Client: My target is an HxlR family transcriptional regulator from Pseudomonadota: MQASIDKIKDCPVMITIKAIGGKWKPRILWVLRDGPSNFGTLCRATGASQKMLARSLSELVKAGLIERRETQQGEVKLVIYSYTPKGKTLIPVLDLMGQWGERSLEAPHSSTTHDDFSTMDTVSA

The starting design is a 72-residue minibinder: SPEDIAIDAFLKFLDEEDAEKYKNMSLDKKKEYAKKMISFLEKEIKNGNLSKKEIKFYKLAIKYLKLIVKLQ

Backbone model:
């Protein structure tokens, strides 16, 4: 049954995807590779609405991948989001994902030239 | 305006609820808060418990808070 399958944790890659997948979590984690950040900067850098960003940050905090620190003084408090030690173990994974993604943008010739010399478009060798 | 730019830049350091609170403060209250927070952040930087990147984060906040202190 589909509900029973949803309760089974089977693929290690899917464990990772459940923790960091979706539209906003990978973008947040990518920005935080450069160091601690604030809510407004993360909003701008990710393109998320304030509500979606707040939800995604809360989920990443609950997963133990990032931490939220706030100043101890002031009527309003500065808030810093940064990786936890556990979350930092994902940085090499994110780096490899980014490298793979960049290679997918760099090589249009590779995708067009593998079998298509017969098309006579010939702009690529 | 220059005033809006400094305030808007600082608001990015706050969560949504606190950003709204600060935005709605009077100018005098904004400046009073800014002076106190500058002093606090400078003390935190000197205490040496922050990473290099956290220090950069606090210094950027101080930059905008100093601009707010100077507002008319």
């Amino acid at each position: 049954m589909q509900a029973s399958i949803d309760k089974i944790k089977d693929c290690p890659v899917m464990i990772t995807i459940k923790a960091i997948g979706g539209k906003w979590k990978p973008r947040i984690l990518w920005v935080l590779r450069d160091g601690p950040s604030n809510f407004g900067t993360l909003c701008r850098a990710t393109g998320a609405s304030q509500k979606m960003l707040a939800r995604s940050l809360s989920e990443l905090v609950k997963a133990g991948l990032i931490e939220r620190r706030e100043t101890q003084q002031g009527e309003v408090k500065l808030v810093i989001y940064s990786y936890t030690p556990k979350g930092k173990t994902l940085i090499p994974v994110l780096d490899l994902m980014g490298q793979w993604g960049e290679r997918s943008l760099e090589a249009p010739h590779s995708s067009t030239t593998h079998d298509d010399f017969s098309t006579m478009d010939t702009v690529s060798a | 305006s220059p005033e809006d730019i400094a305030i808007d830049a600082f608001l990015k350091f706050l969560d949504e609820e606190d950003a709204e609170k600060y935005k709605n403060m009077s100018l005098d209250k904004k400046k009073e808060y800014a002076k106190k927070m500058i002093s606090f952040l400078e003390k935190e930087i000197k205490n040496g418990n922050l990473s290099k990147k956290e220090i950069k984060f606090y210094k950027l906040a101080i930059k905008y808070l100093k601009l707010i202190v100077k507002l008319q």

How does it sit?

Consultant: Every structure and outcome here is computed rather than measured. The binder's four helices gather around the target's loop from T71 to L78 and its flanking strands. Binder F10, F13, L14, M37 and L41 surround target L78, while L14, Y22 and Y33 are among the binder residues meeting target V76. Binder D15 and E54 form salt bridges with target R68 and R69, respectively.

Client: What happens with D15G, in the loop after the binder's first helix?

Consultant: Predicted affinity is lower, so the starting design remains the incumbent, the best so far. Aspartate pairs with target R68, touches target V79 and hydrogen bonds to target Y81. The variant cannot be placed reliably, but glycine presumably forfeits those side-chain interactions.

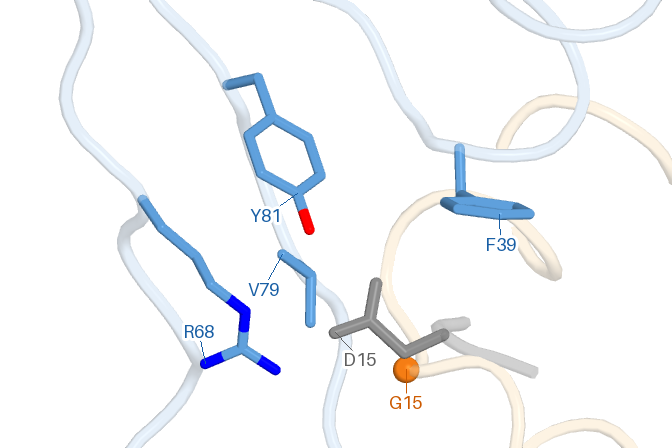
D15G is overlaid on the earlier pose, with the old side chain gray, the new residue orange and target F39, R68, V79 and Y81 blue. Throughout, dashed lines are the polar contacts of just the one model drawn; only those that persist from model to model count as bonds in the text.

Client: And D15L with F40Y?

Consultant: This pair has far lower predicted affinity and no dependable pose. Leucine cannot reproduce the salt bridge to target R68, while tyrosine adds a hydroxyl to a third-helix ring lying against target T71 and Q73. Either could contribute.

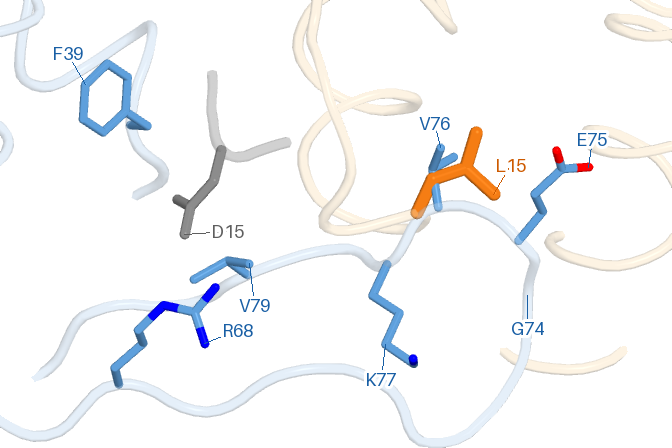
D15L is superimposed on the earlier pose near target F39, R68 and V79.

Client: What about K12D, in the first helix?

Consultant: Predicted affinity is about the same, and lysine stays. Aspartate turns a like-charge encounter with target R44 into a salt bridge and adds a backbone hydrogen bond to target F39. However, binder D15 loses contact with target V79 and Y81, which may offset the benefit.

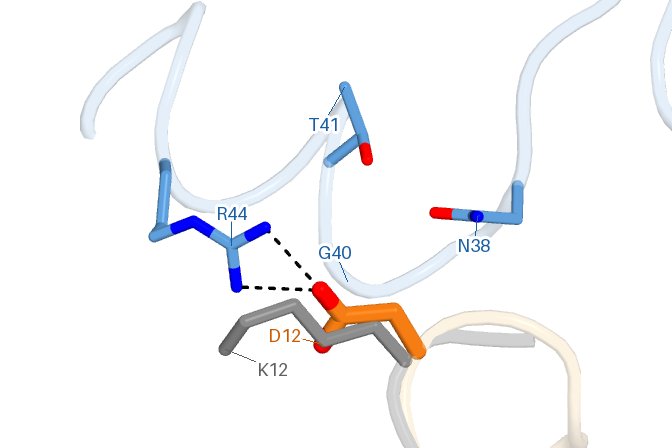
K12D appears with target N38, G40, T41 and R44.

Client: How do L14R and L41R fare together?

Consultant: They leave predicted affinity far lower. Both leucines, one in a loop and one in the third helix, rest against target L78, and binder L14 also covers target V76. The new pose is uncertain, but charged groups probably suit this greasy patch poorly.

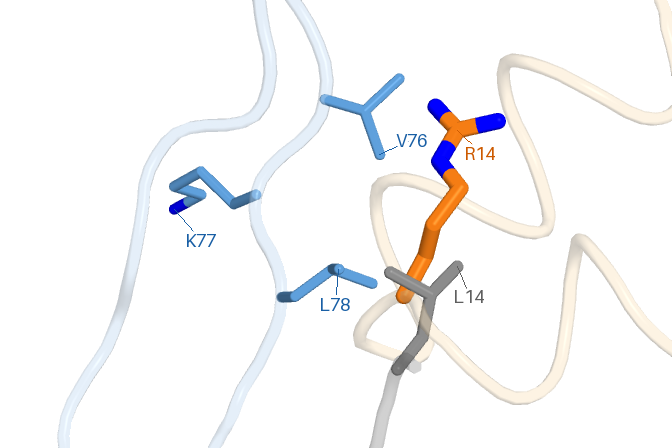
L14R is shown beside target V76, K77 and L78.

Client: What does F10Y do?

Consultant: Predicted affinity is far lower. This first-helix phenylalanine contacts target L78, and with tyrosine no trustworthy pose emerges. Burying a hydroxyl without a hydrogen-bond partner is one plausible cost.

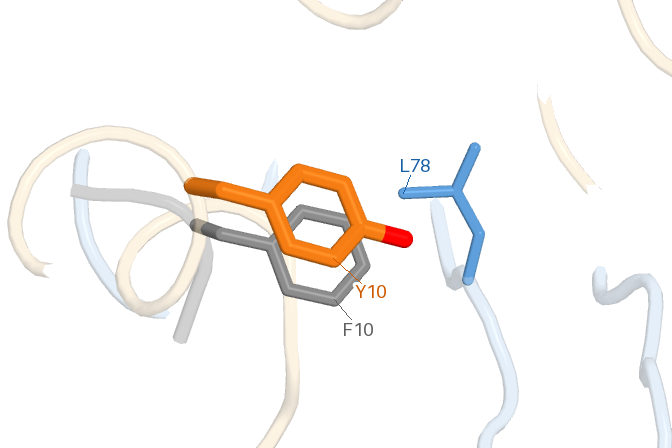
F10Y is drawn with target L78.

Client: And Y22F, in the second helix?

Consultant: Predicted affinity is higher, making this variant the incumbent. Both rings lean on target V76, so the contacts alone don't explain it. Removing the hydroxyl may make the ring easier to bury beside valine.

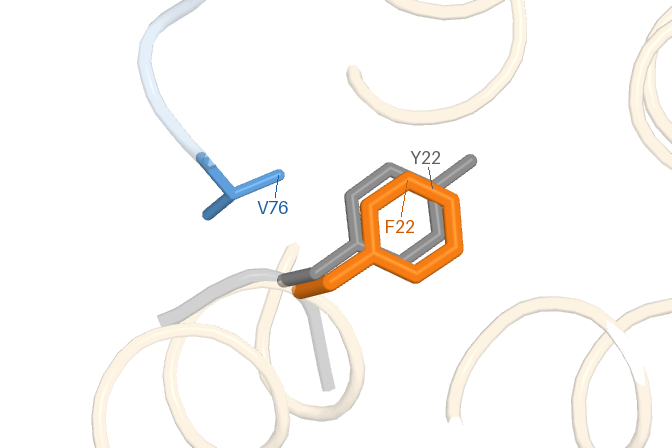
Y22F is seen next to target V76.

Client: What comes of adding F13E and L14K?

Consultant: The result is far lower predicted affinity. Binder F13, ending the first helix, touches target L78 and bonds backbone to backbone with target V79; binder L14 covers target V76 and L78. The variant has no reliable placement, and I infer that the pair puts charge where nonpolar cover is needed.

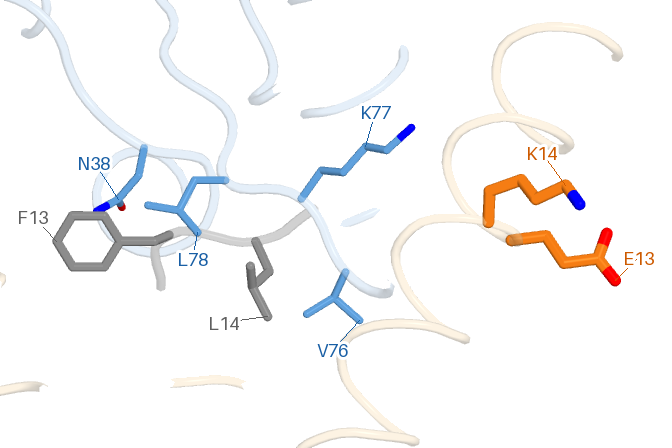
F13E and L14K are laid over the earlier pose, with target N38, V76, K77 and L78.

Client: What about K12D now that Y22F is present?

Consultant: This time predicted affinity is far higher, and the substitution joins the incumbent. Aspartate again replaces repulsion from target R44 with a salt bridge. Its backbone keeps the bond to target G40 and exchanges one with target N38 for one with target F39. Binder D15 now loses nothing, which may explain why the same substitution fares differently in this background.

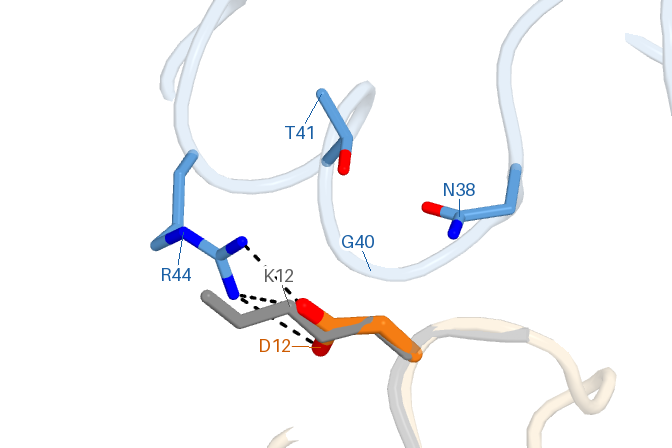
K12D is pictured among target N38, G40, T41 and R44.

Client: How about E16R with F57Q?

Consultant: Together they give higher predicted affinity, and both carry forward. In the binder's loop, glutamate lies against target F39 and Q50, whereas arginine only grazes target Q50 and K51. In the fourth helix, glutamine gives up the ring's contacts with target S37 and N38, keeps target I80 and hydrogen bonds to the backbone of target P36. That bond may help, though neither substitution is isolated.

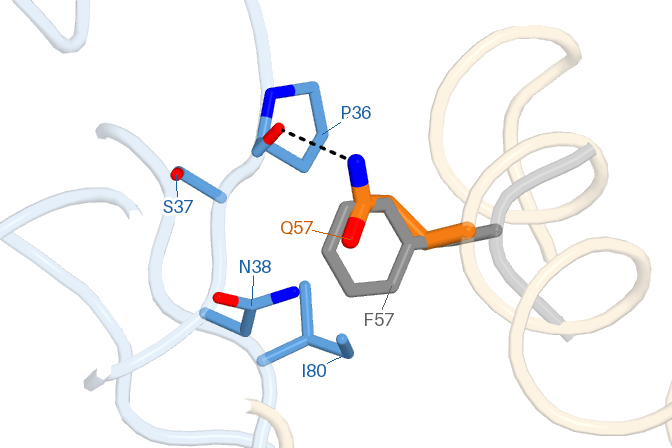
F57Q appears alongside target P36, S37, N38 and I80.

Client: And R16G with D18S?

Consultant: Predicted affinity comes out lower. Binder position 16 remains marginal, while serine in the second helix still touches target V76 but lacks aspartate's hydrogen bond to the backbone of target K77. Binder D15 also loses its bond to target Y81. Those losses may outweigh a new salt bridge between binder K21 and target E75.

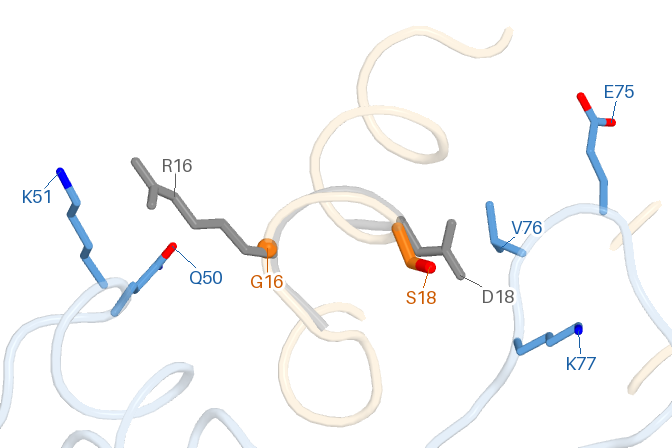
D18S and R16G are shown with target Q50, K51, V76 and K77.

Client: What do F40K and Q57Y do?

Consultant: They lower predicted affinity. Lysine keeps contact with target T71 and adds hydrogen bonds to target Q72 and Q73, while tyrosine bonds to target N38 instead of P36. But binder K21 and F22 leave target V76, and binder M25 leaves target E75. The new polar contacts apparently don't repay that lost packing.

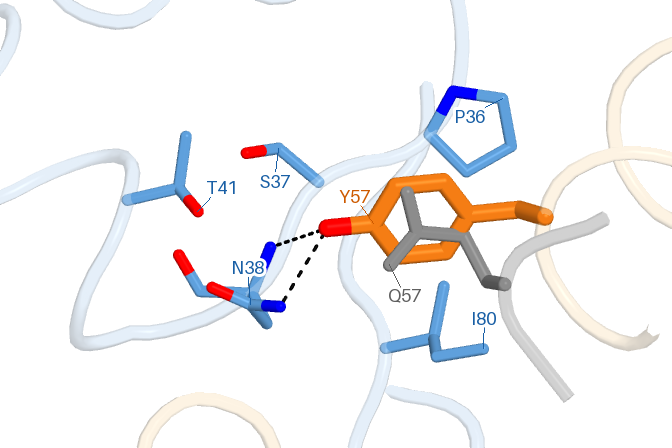
Q57Y is drawn near target P36, S37, N38 and I80.

Client: Suppose D18S comes with F40S?

Consultant: Predicted affinity is essentially unchanged, so the incumbent stands. Here binder S18 preserves both the contact with target V76 and the bond to target K77. Binder S40 trades ring packing against target T71 and Q73 for a hydrogen bond to the latter. Added third-helix contact with target Q73 may balance losses at target V76 and Y81.

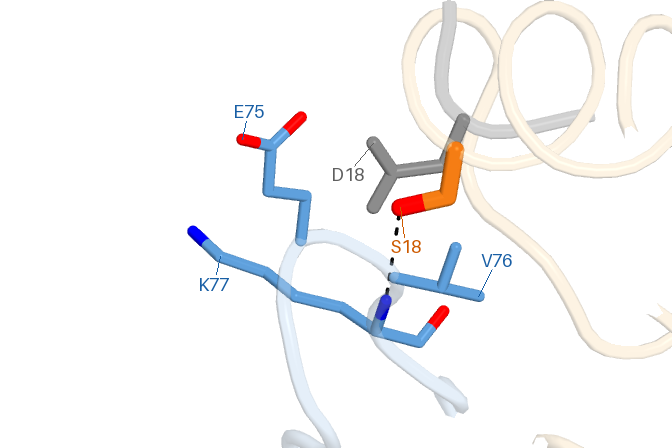
D18S is pictured with target E75, V76 and K77.

Client: What about D12E plus L14F?

Consultant: That variant's predicted affinity is far lower. Glutamate retains aspartate's interactions, including the bridge to target R44, and phenylalanine reaches target K77 and L78, where leucine now meets only target V76. However, binder Y33 loses its hydrogen bond to the backbone of target V76. The larger side chains together may shift how the target's loop is held.

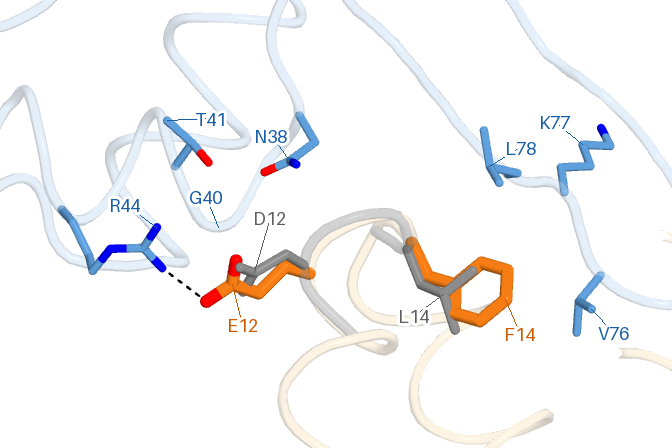
D12E and L14F appear with target G40, R44, V76, K77 and L78.

Client: And L14Y with L41I?

Consultant: Predicted affinity ends up far lower. Isoleucine maintains contact with target L78, but tyrosine meets target K77 instead of V76, and binder Y33 again loses its bond to the target backbone. A loosened hold on that valine may be responsible, despite a new salt bridge from binder D18 to target K77.

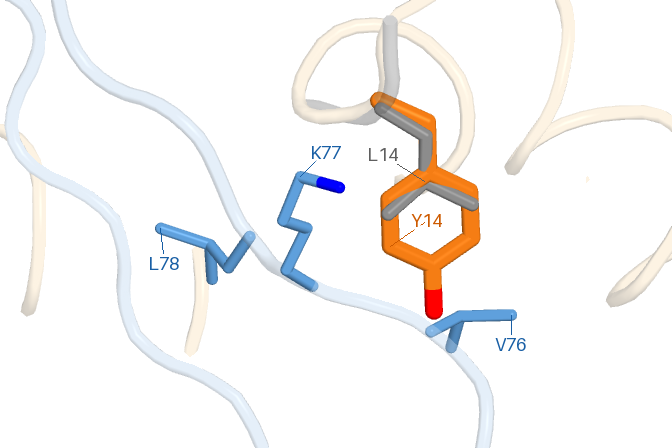
L14Y is seen with target V76, K77 and L78.

Client: How does R16G do alongside K53G?

Consultant: Predicted affinity is higher, and this becomes the incumbent. Binder position 16 goes from brushing target Q50 and K51 to no lasting contact, while position 53, in the binder's fourth helix, goes from resting on target P36 to skimming it. Trimming these positive side chains may let neighbours settle: binder D15 now reaches target F39, and binder Q57 touches target S37 and hydrogen bonds to target N38.

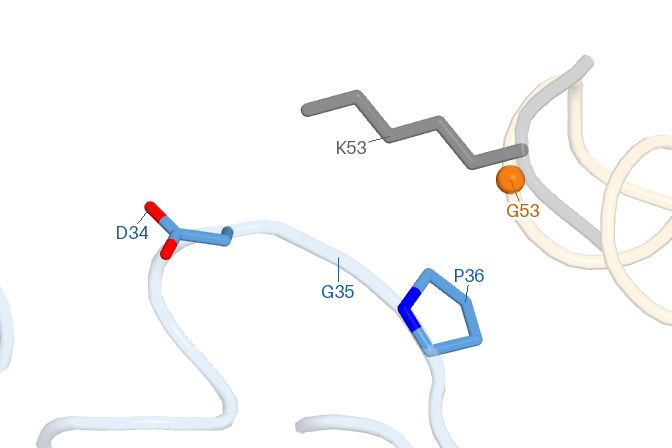
K53G is shown by target D34, G35 and P36.

Client: What does Q57R give?

Consultant: It gives lower predicted affinity. Arginine keeps glutamine's hydrogen bonds to target P36 and N38 and its contact with target I80, losing only target S37. So small a difference hardly explains the result, though extra length or charge might matter.

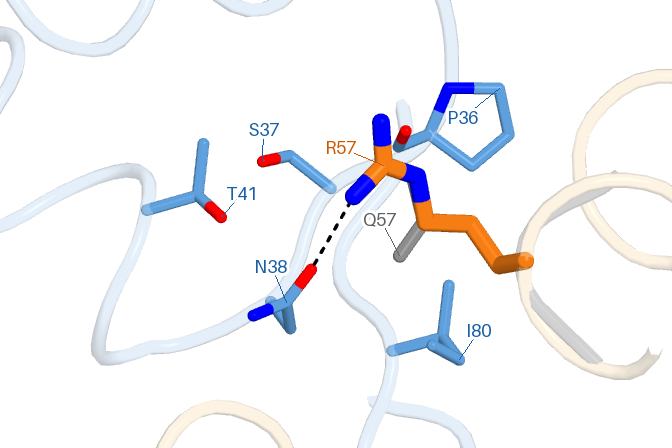
Q57R is pictured beside target P36, S37, N38 and I80.

Client: And F13V?

Consultant: With valine, predicted affinity is lower. It keeps the contacts with target N38 and L78 and the backbone bond to target V79. Packing around target L78 rearranges, however, with binder L14 and M37 arriving and binder Y58 withdrawing. The smaller side chain probably fills this space less well.

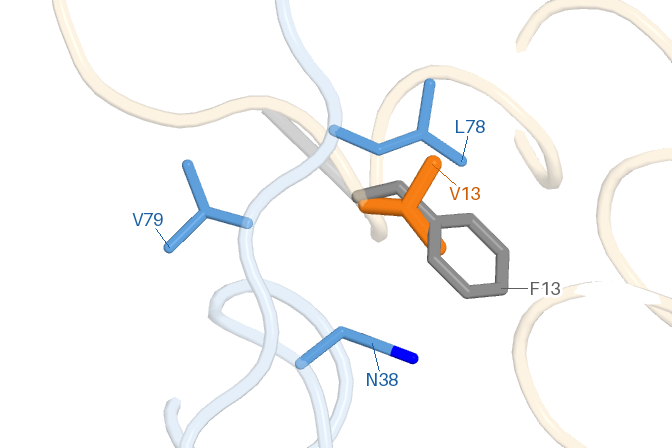
F13V is drawn with target N38, L78 and V79.

Client: What about L14F alone?

Consultant: Predicted affinity holds roughly level, and leucine stays. The ring extends contact from target V76 to K77 and L78, but binder F22 loses target V76, perhaps cancelling the gain. This hints that the earlier drop with D12E involves glutamate or the combination, although the backgrounds differ.

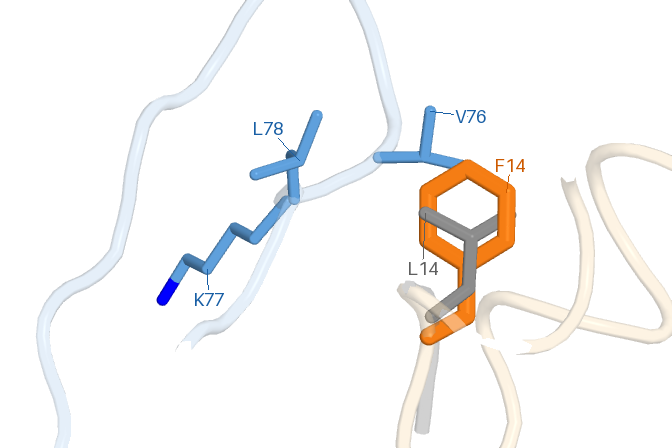
L14F appears next to target V76, K77 and L78.

Client: And M37W with Q57K?

Consultant: Predicted affinity is far lower. Third-helix methionine only skirts the target's loop, whereas tryptophan presses against target Q73, V76 and L78, and binder L14 and F22 lose that valine. Lysine also drops glutamine's hydrogen bonds to target P36 and N38. Crowding and lost bonds could both contribute.

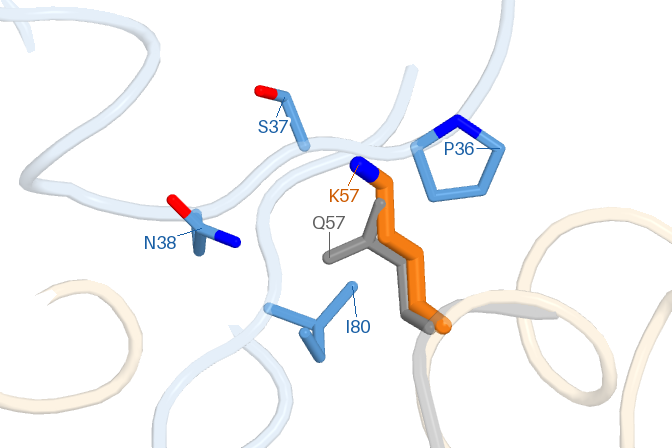
Q57K is shown among target P36, S37, N38 and I80.

Client: Which design comes out best overall?

Consultant: The incumbent carrying K12D, E16G, Y22F, K53G and F57Q, whose predicted affinity is far higher than the starting design's and whose interface is modelled with confidence: SPEDIAIDAFLDFLDGEDAEKFKNMSLDKKKEYAKKMISFLEKEIKNGNLSKGEIKQYKLAIKYLKLIVKLQ

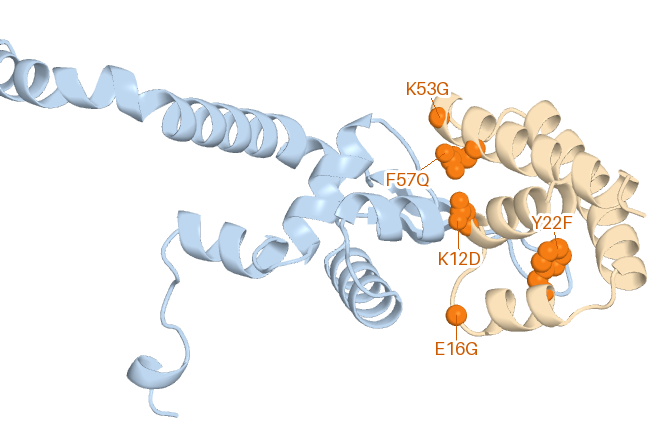
The whole final complex shows the target in pale blue, the binder in pale orange and side chains that differ from the start as orange spheres.

Client: So what does this target want from a binder?

Consultant: The predictions favor a close, nonpolar fit around target V76 and L78. Binder F10, F13 and L41, helped by Y58, enclose the leucine; binder L14 and F22 cover the valine, while binder Y33 hydrogen bonds to its backbone. In the binder, phenylalanine is preferred over tyrosine at 10 and 22 and over valine at 13, while 14 accepts leucine or phenylalanine.

Around that patch, they favor binder aspartates at 12 and 15, facing target R44 and R68, and glutamine at 57, bonding to target P36 and N38. Binder E54 pairs with target R69, though no substitution tests it. Peripheral binder positions 16 and 53 do well as glycines together.

They disfavor combinations that bring charge into the nonpolar patch, removal of binder D15, and positive side chains at binder 57. Extra bulk or hydrogen bonds bring no predicted gain when they come at the expense of the hold on target V76.